Q: What are the two sequences?

A: The target is glutaredoxin from Oleidesulfovibrio alaskensis: MGTQALPCACIVICSGRCYVAGDINPLRKGSTMAENSDVRLYALSTCIHCRKCKEFLEEHSVPFECVYVDMLSGDERSETISFIKKHNPKLSFPTLVIDNGGTVIVGFHKDQIEEALDL

The starting binder is a nanobody, numbered sequentially along its chain: QVQLVESGGGLVQAGGSLRLSCAASGFTSGIAAMGWYRQAPGKEREFVAAIILFLDETYYADSVKGRFTISRDNAKNTVYLQMNSLKPEDTAVYYCAVHYGVDTLKTDDADYWGQGTQVTVSS

Backbone model:
């Protein structure tokens, strides 16, 4: 079983965003889980818990977008900070946002992620 | 494991300068901000300065604005406090602190505290 080499390469130099494609996993149960690009991980590039959260999602074949806030700039950074603060006023990392804010998980909590995404 | 190591304290004459350093290591949570606080004998610990690392936004207590500057090393989780025009009233133990969020920067509610370093300003 090879590890996907998708540690958010950040191929685009003007973006701290990367998309991690999940495997096909049609047998997972759940009503709101892993709906395409509805899972967004806000992270800092130097944060170990953020990396572990990202690895956890990858191990479970969850498609998601990873946003490294410390790699953003200009209007994109400002808008992103405002969005995160709306859902997590502490502005702490990692912050996992599902369904554009329908579910927000602050910190790396495997049990909460498993429940929210039916893993 | 987790460490905050302050350095640079000491004895200095009024009007002089000192530069404090604080190095953070072993942290697994994302550090949102680092700050400096001080406590004089018989007084409560008070906020001095803080920096939000991923925004480079800085904050200062009114008593130190224009005299103290907080900065950071981009390559490390290390922050500095440049203290200029020191007064005897600045004499205190200076503590470095780590915050995992930004809502408590000006309060005595940091997530981790250093051991402190003594700064003594003689008249």
């Amino acid at each position: 079983m090879g590890t996907q080499a998708l540690p958010c390469a950040c191929i685009v130099i003007c973006s701290g965003r990367c998309y991690v494609a999940g495997d096909i996993n049609p047998l997972r149960k759940g009503s709101t889980m892993a709906e395409n690009s509805d899972v967004r991980l806000y992270a800092l590039s130097t944060c170990i818990h953020c990396r572990k959260c990202k690895e956890f999602l990858e191990e479970h074949s969850v498609p998601f977008e990873c946003v490294y806030v410390d790699m953003l700039s200009g209007d994109e950074r400002s808008e992103t900070i405002s969005f995160i603060k709306k859902h997590n006023p502490k502005l702490s990392f990692p912050t996992l946002v599902i369904d554009n804010g329908g579910t927000v998980i602050v910190g790396f909590h495997k049990d909460q992620i498993e429940e929210a995404l039916d893993l | 494991q987790v460490q905050l190591v302050e350095s640079g304290g000491g004895l200095v004459q009024a009007g002089g300068s000192l530069r404090l350093s604080c190095a953070a290591s072993g942290f697994t949570s994302g550090i949102a901000a680092m700050g400096w606080y001080r406590q004089a004998p018989g007084k409560e610990r008070e906020f001095v300065a803080a920096i939000i690392l991923f925004l480079d936004e800085t904050y200062y207590a009114d008593s130190v604005k224009g005299r103290f500057t907080i900065s950071r090393d981009n390559a490390k989780n290390t922050v500095y406090l440049q203290m200029n025009s020191l007064k005897p009233e600045d004499t205190a133990v200076y503590y470095c602190a780590v915050h995992y969020g930004v809502d408590t920067l000006k309060t005595d509610d940091a997530d981790y505290w250093g051991q402190g370093t003594q700064v003594t300003v003689s008249s």

Q: Where do they meet?

A: The target site includes Ile48, His49, Asp70, Arg77 and Ile81 in helices, and Leu44, Lys90, Leu91 and Phe93 in loops. The binder reaches it through Thr28 and Ser29 in CDR1, Phe54 and Leu55 in CDR2, and Val102 and Asp103 in CDR3. All structures and binding effects here are computed, not measured.

Q: What happens with leucine in place of the binder's Tyr100 and glycine in place of Lys106?

A: This CDR3 mutant underperforms in silico. Tyr100 grazes the target's Leu91, Ser92 and Phe93, while Lys106 has no stable contact. The mutant cannot be placed reliably, and neither mutation can be singled out.

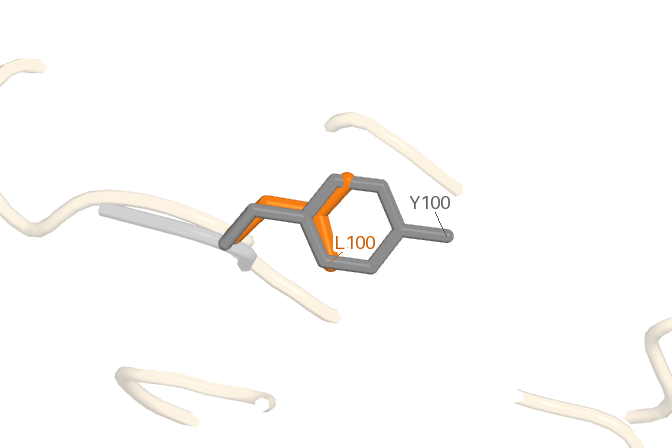
Leucine in place of Tyr100, with no target residue near enough to draw; close-ups show old side chains gray, new ones orange and target residues blue. Each close-up shows one of several predicted models, with close polar atoms joined by dashes; the description keeps to bonds found in a majority of the models.

Q: And leucine in place of Tyr100 with glutamate in place of Asp108?

A: That pair also ranks lower. Asp108, in CDR3, has no lasting hold on the target, and glutamate keeps its charge. With the mutant's pose uncertain, the cause stays open.

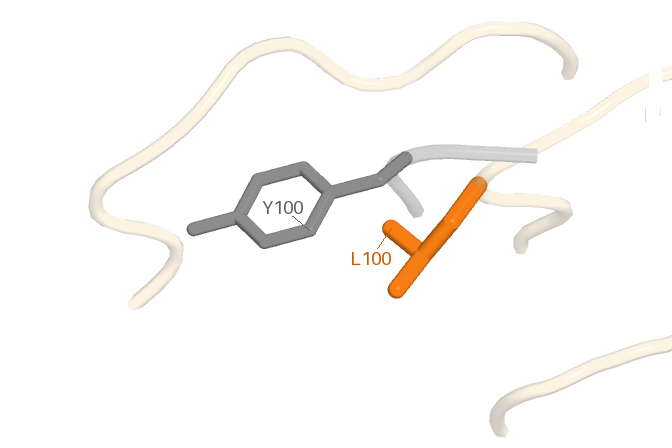
Leucine in place of Tyr100, with no target residue close by.

Q: What about valine in place of Gly30, in CDR1?

A: It is predicted to impair binding. Gly30 brushes the target's Leu44, Cys47 and Phe93. No dependable pose emerges with valine, whose branched side chain may not fit there.

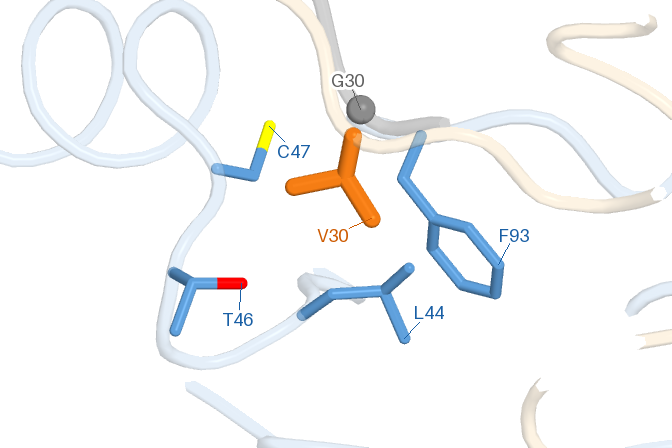
Valine in place of Gly30, near the target's Leu44, Cys47 and Phe93.

Q: Next door, leucine in place of Ile31?

A: The mutant ranks lower. Ile31 only skims the target's Leu44, and the mutant's placement is unclear. Contacts do not explain why such a similar side chain fares worse.

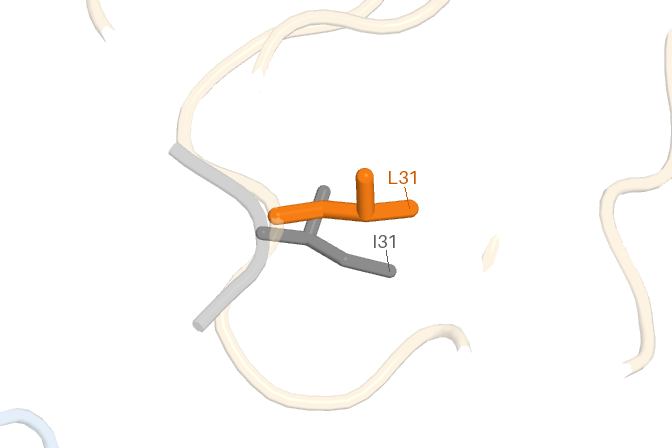
Leucine in place of Ile31, with no target residue in range.

Q: How does serine in place of Gly30 fare?

A: It is predicted to be harmful, with no trustworthy pose. Since both small, polar serine and hydrophobic valine lose ground, the loop may need glycine's compactness or backbone freedom.

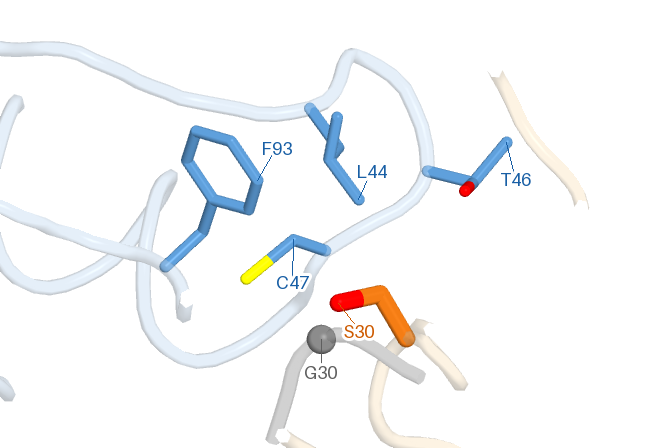
Serine in place of Gly30, near the target's Leu44, Cys47 and Phe93.

Q: In CDR3, serine in place of Asp103?

A: It underperforms in silico. Asp103 rests against the target's positively charged Lys90. Serine is shorter and neutral, so it may complement lysine less well, though its pose is unresolved.

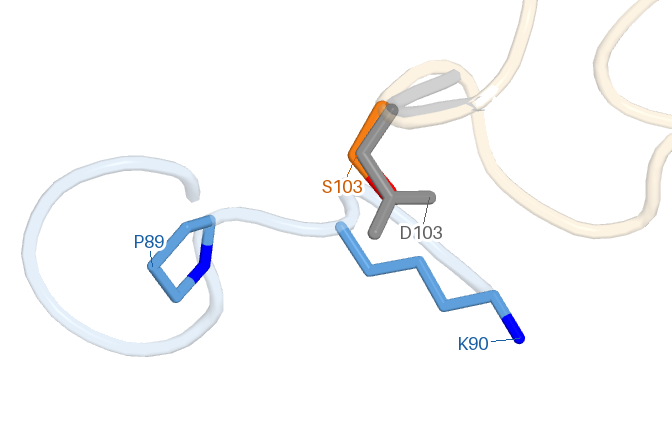
Serine in place of Asp103, beside the target's Pro89 and Lys90.

Q: In CDR2, asparagine in place of Phe54?

A: The prediction is impaired binding. Phe54 nestles among the target's Leu44, Asp70, Ile81, Leu91 and Phe93, and forms a backbone hydrogen bond with Arg77. The mutant has no reliable pose; a small polar amide probably cannot replace the ring in these mostly hydrophobic surroundings.

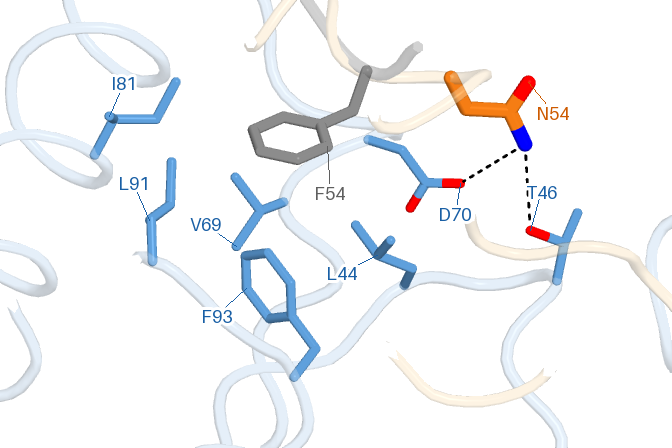
Asparagine in place of Phe54, among target residues including Leu44, Ile81, Leu91 and Phe93.

Q: Tryptophan in place of Gly101, in CDR3?

A: It ranks lower. Gly101 lightly touches the target's Lys90, Leu91 and Ser92. The mutant's position is uncertain, but so large a ring could crowd that loop.

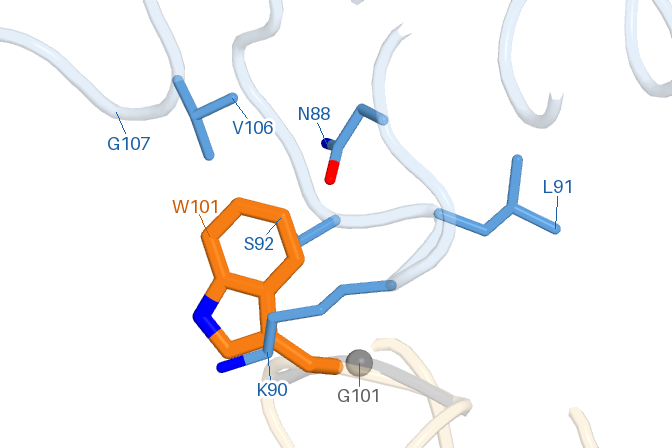
Tryptophan in place of Gly101, overlaid on the earlier pose near the target's Lys90, Leu91 and Ser92.

Q: Valine in place of Ala32, in CDR1?

A: This mutant outperforms the start in silico by a wide margin and becomes the working design. Alanine just reaches the target's Leu91, whereas valine packs against its Phe93. The two extra methyl groups plausibly fill a hydrophobic gap beside that ring.

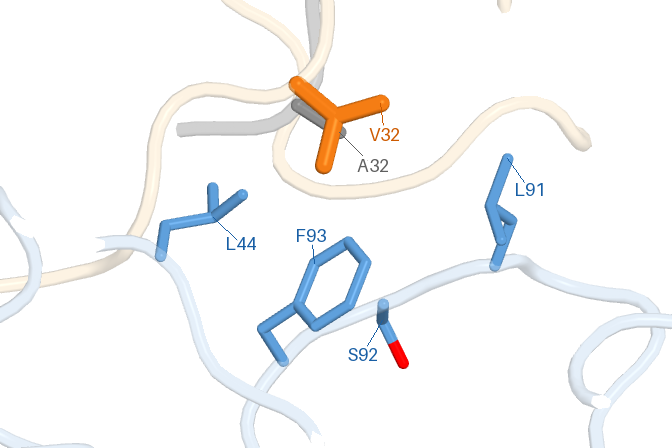
Valine in place of Ala32, near the target's Leu44, Leu91, Ser92 and Phe93.

Q: From there, phenylalanine in place of His99 with leucine in place of Tyr100?

A: The pair ranks far lower. In CDR3, His99 has no consistent target contact and Tyr100 only glancing ones. No convincing pose results, so contacts cannot apportion the loss.

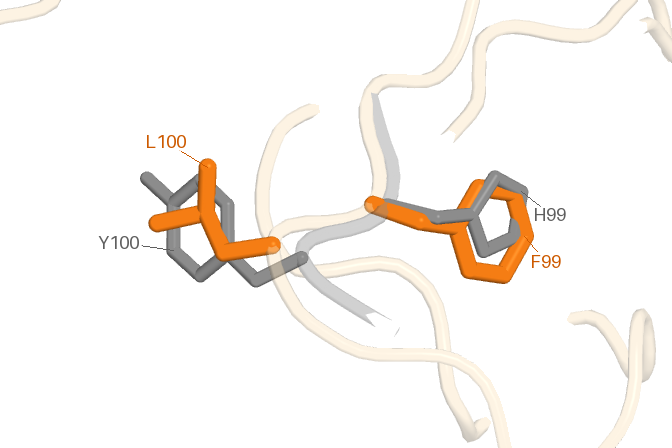
Phenylalanine in place of His99 and leucine in place of Tyr100, overlaid on the earlier pose with no target residue nearby.

Q: Aspartate in place of Ser29, in CDR1?

A: It is predicted to be very harmful. In the working design, Ser29 lightly meets the target's Cys47 and His49. The mutant cannot be confidently positioned; a larger, charged group may suit this spot poorly.

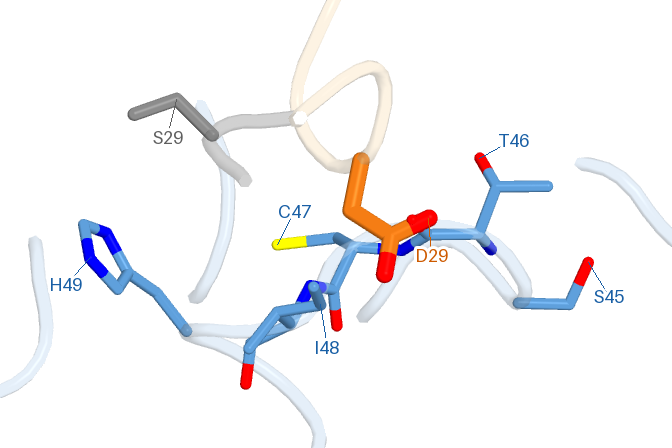
Aspartate in place of Ser29, overlaid on the earlier pose near the target's Cys47, Ile48 and His49.

Q: What about leucine in place of Tyr100 alone?

A: It underperforms the working design in silico. Leucine still grazes the target's Ser92 and Phe93 but no longer Leu91, while the binder's Ser29 gains a hydrogen bond to the target's His49. These small shifts explain little; perhaps tyrosine's ring supports CDR3's shape.

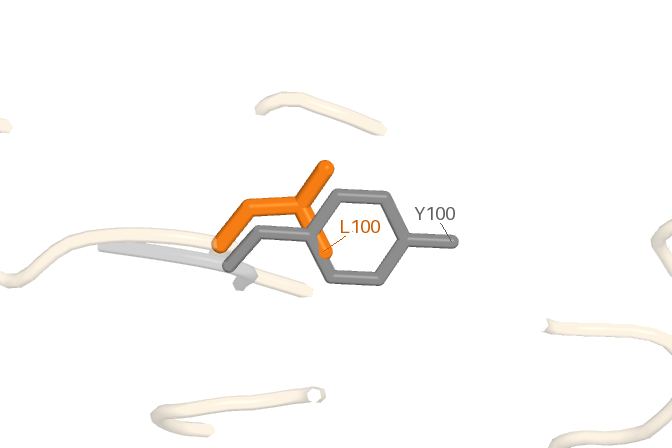
Leucine in place of Tyr100, with no target residue close enough to show.

Q: And serine in place of Gly30, now with Val32 present?

A: It ranks lower here too. Serine presses on the target's Cys47, which glycine only brushes, and the binder's Asp109 gains a salt bridge to the target's Lys90. However, the binder's Thr28 loses its backbone hydrogen bonds to the target's Ile48 and His49, and Val102 loses its packing against the target's Leu91. The added side chain seems to shift the binder off its anchors.

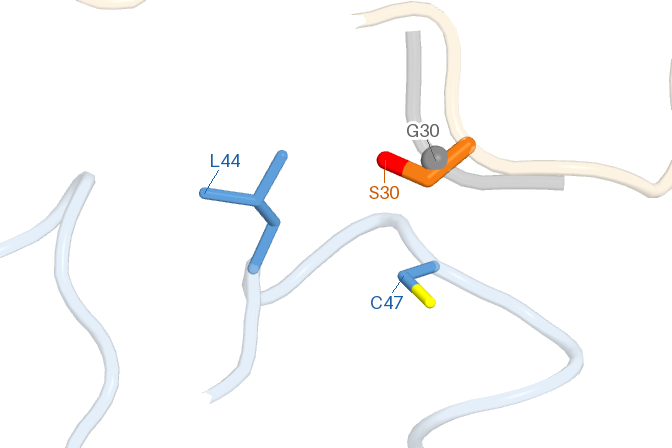
Serine in place of Gly30, beside the target's Leu44 and Cys47.

Q: Glycine in place of Asp56, in CDR2, with glutamate in place of Asp108?

A: Together they are predicted to improve binding, and both enter the working design. Neither position holds a steady target contact before or after. Loop shape or reduced negative charge might matter, but neither mutation can be credited alone.

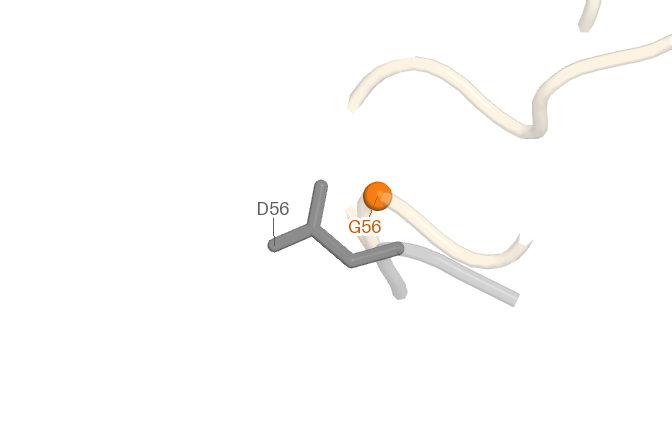
Glycine in place of Asp56, with no target residue nearby.

Q: Glycine in place of Asp109, in CDR3?

A: It is predicted to be helpful and joins the working design. Neither aspartate nor glycine engages the target consistently, so the effect is presumably indirect, perhaps through flexibility or charge.

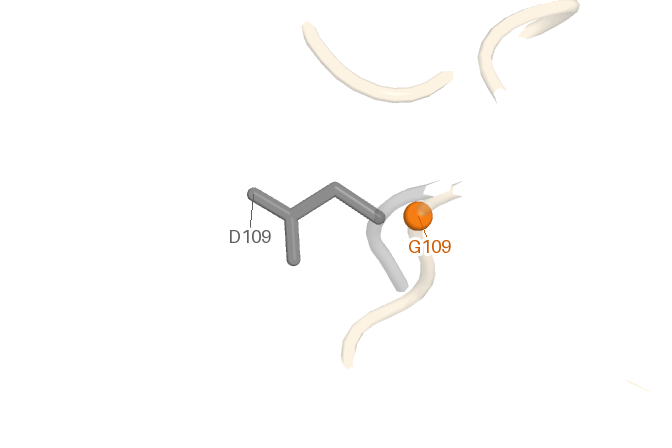
Glycine in place of Asp109, with no target residue in range.

Q: In CDR1, glutamate in place of Thr28 with valine in place of Ile31?

A: This mutant ranks much lower. Glutamate keeps threonine's packing and hydrogen bonds with the target's Ile48 and His49 and adds a salt bridge to its Lys52. Valine, like isoleucine, skims the target's Leu44. The contacts do not account for the drop, and either mutation could be responsible.

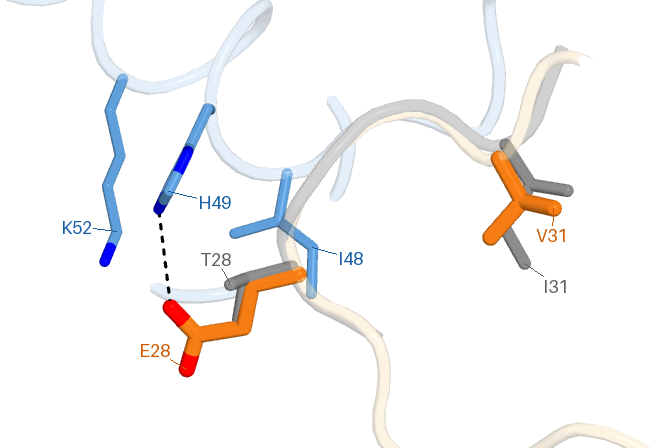
Glutamate in place of Thr28 and valine in place of Ile31, with the target's Ile48, His49 and Lys52.

Q: Alanine in place of Ser29?

A: It is predicted to impair binding sharply, and its pose is unreliable. Ser29 touches the target's Cys47 and His49 only lightly, yet both alanine and aspartate fare badly. That suggests a need for its small, neutral hydroxyl, which hydrogen-bonds to His49 in some models.

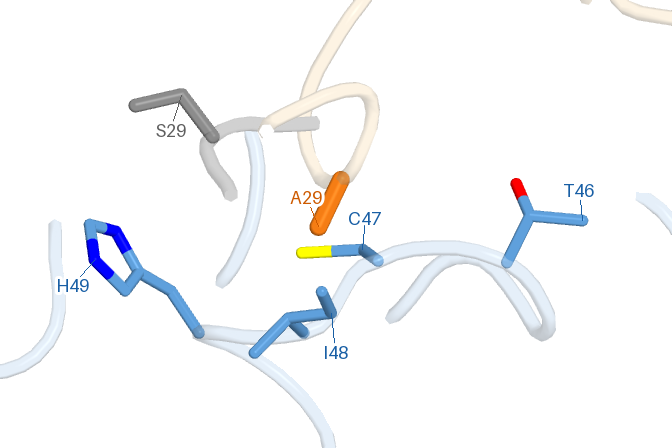
Alanine in place of Ser29, overlaid on the earlier pose near the target's Cys47, Ile48 and His49.

Q: Which design is best overall?

A: The one carrying Val32, Gly56, Glu108 and Gly109, which ranks far above the start and has a confidently predicted interface: QVQLVESGGGLVQAGGSLRLSCAASGFTSGIVAMGWYRQAPGKEREFVAAIILFLGETYYADSVKGRFTISRDNAKNTVYLQMNSLKPEDTAVYYCAVHYGVDTLKTEGADYWGQGTQVTVSS

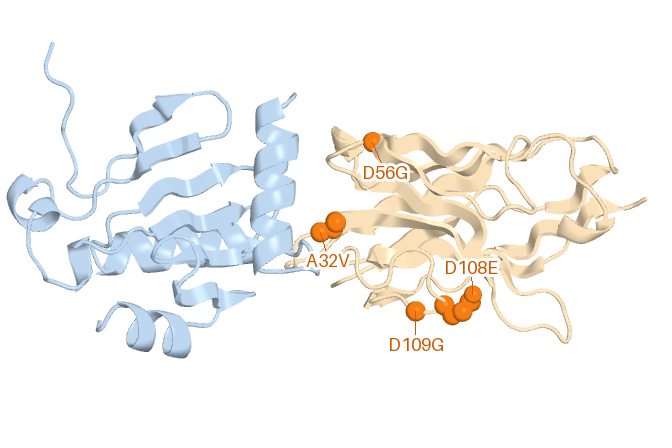
The final complex, with the target pale blue, the binder pale orange and side chains that differ from the start as orange spheres.

Q: What does this target want from a binder?

A: The predictions favor hydrophobic packing flanked by backbone hydrogen bonds. The binder's aromatic Phe54 sits against the target's Leu44, Val69, Asp70, Ile81, Leu91 and Phe93. Its aliphatic Leu55 covers the target's Arg77 and Ile81, and its branched Val32 meets the target's Phe93. On the flanks, the binder's Thr28 pairs backbones with the target's Ile48 and His49, and its Val102 does so with the target's Lys90, against which the binder's acidic Asp103 also rests.

Elsewhere in the binder, they favor keeping Ser29's hydroxyl, Ile31, Tyr100's ring and the glycines at 30 and 101, along with Gly56 plus Glu108, and Gly109, away from the interface. They disfavor swapping Phe54 for a small polar residue, adding bulk at those two interface glycines, and trading backbone hydrogen bonds for a salt bridge.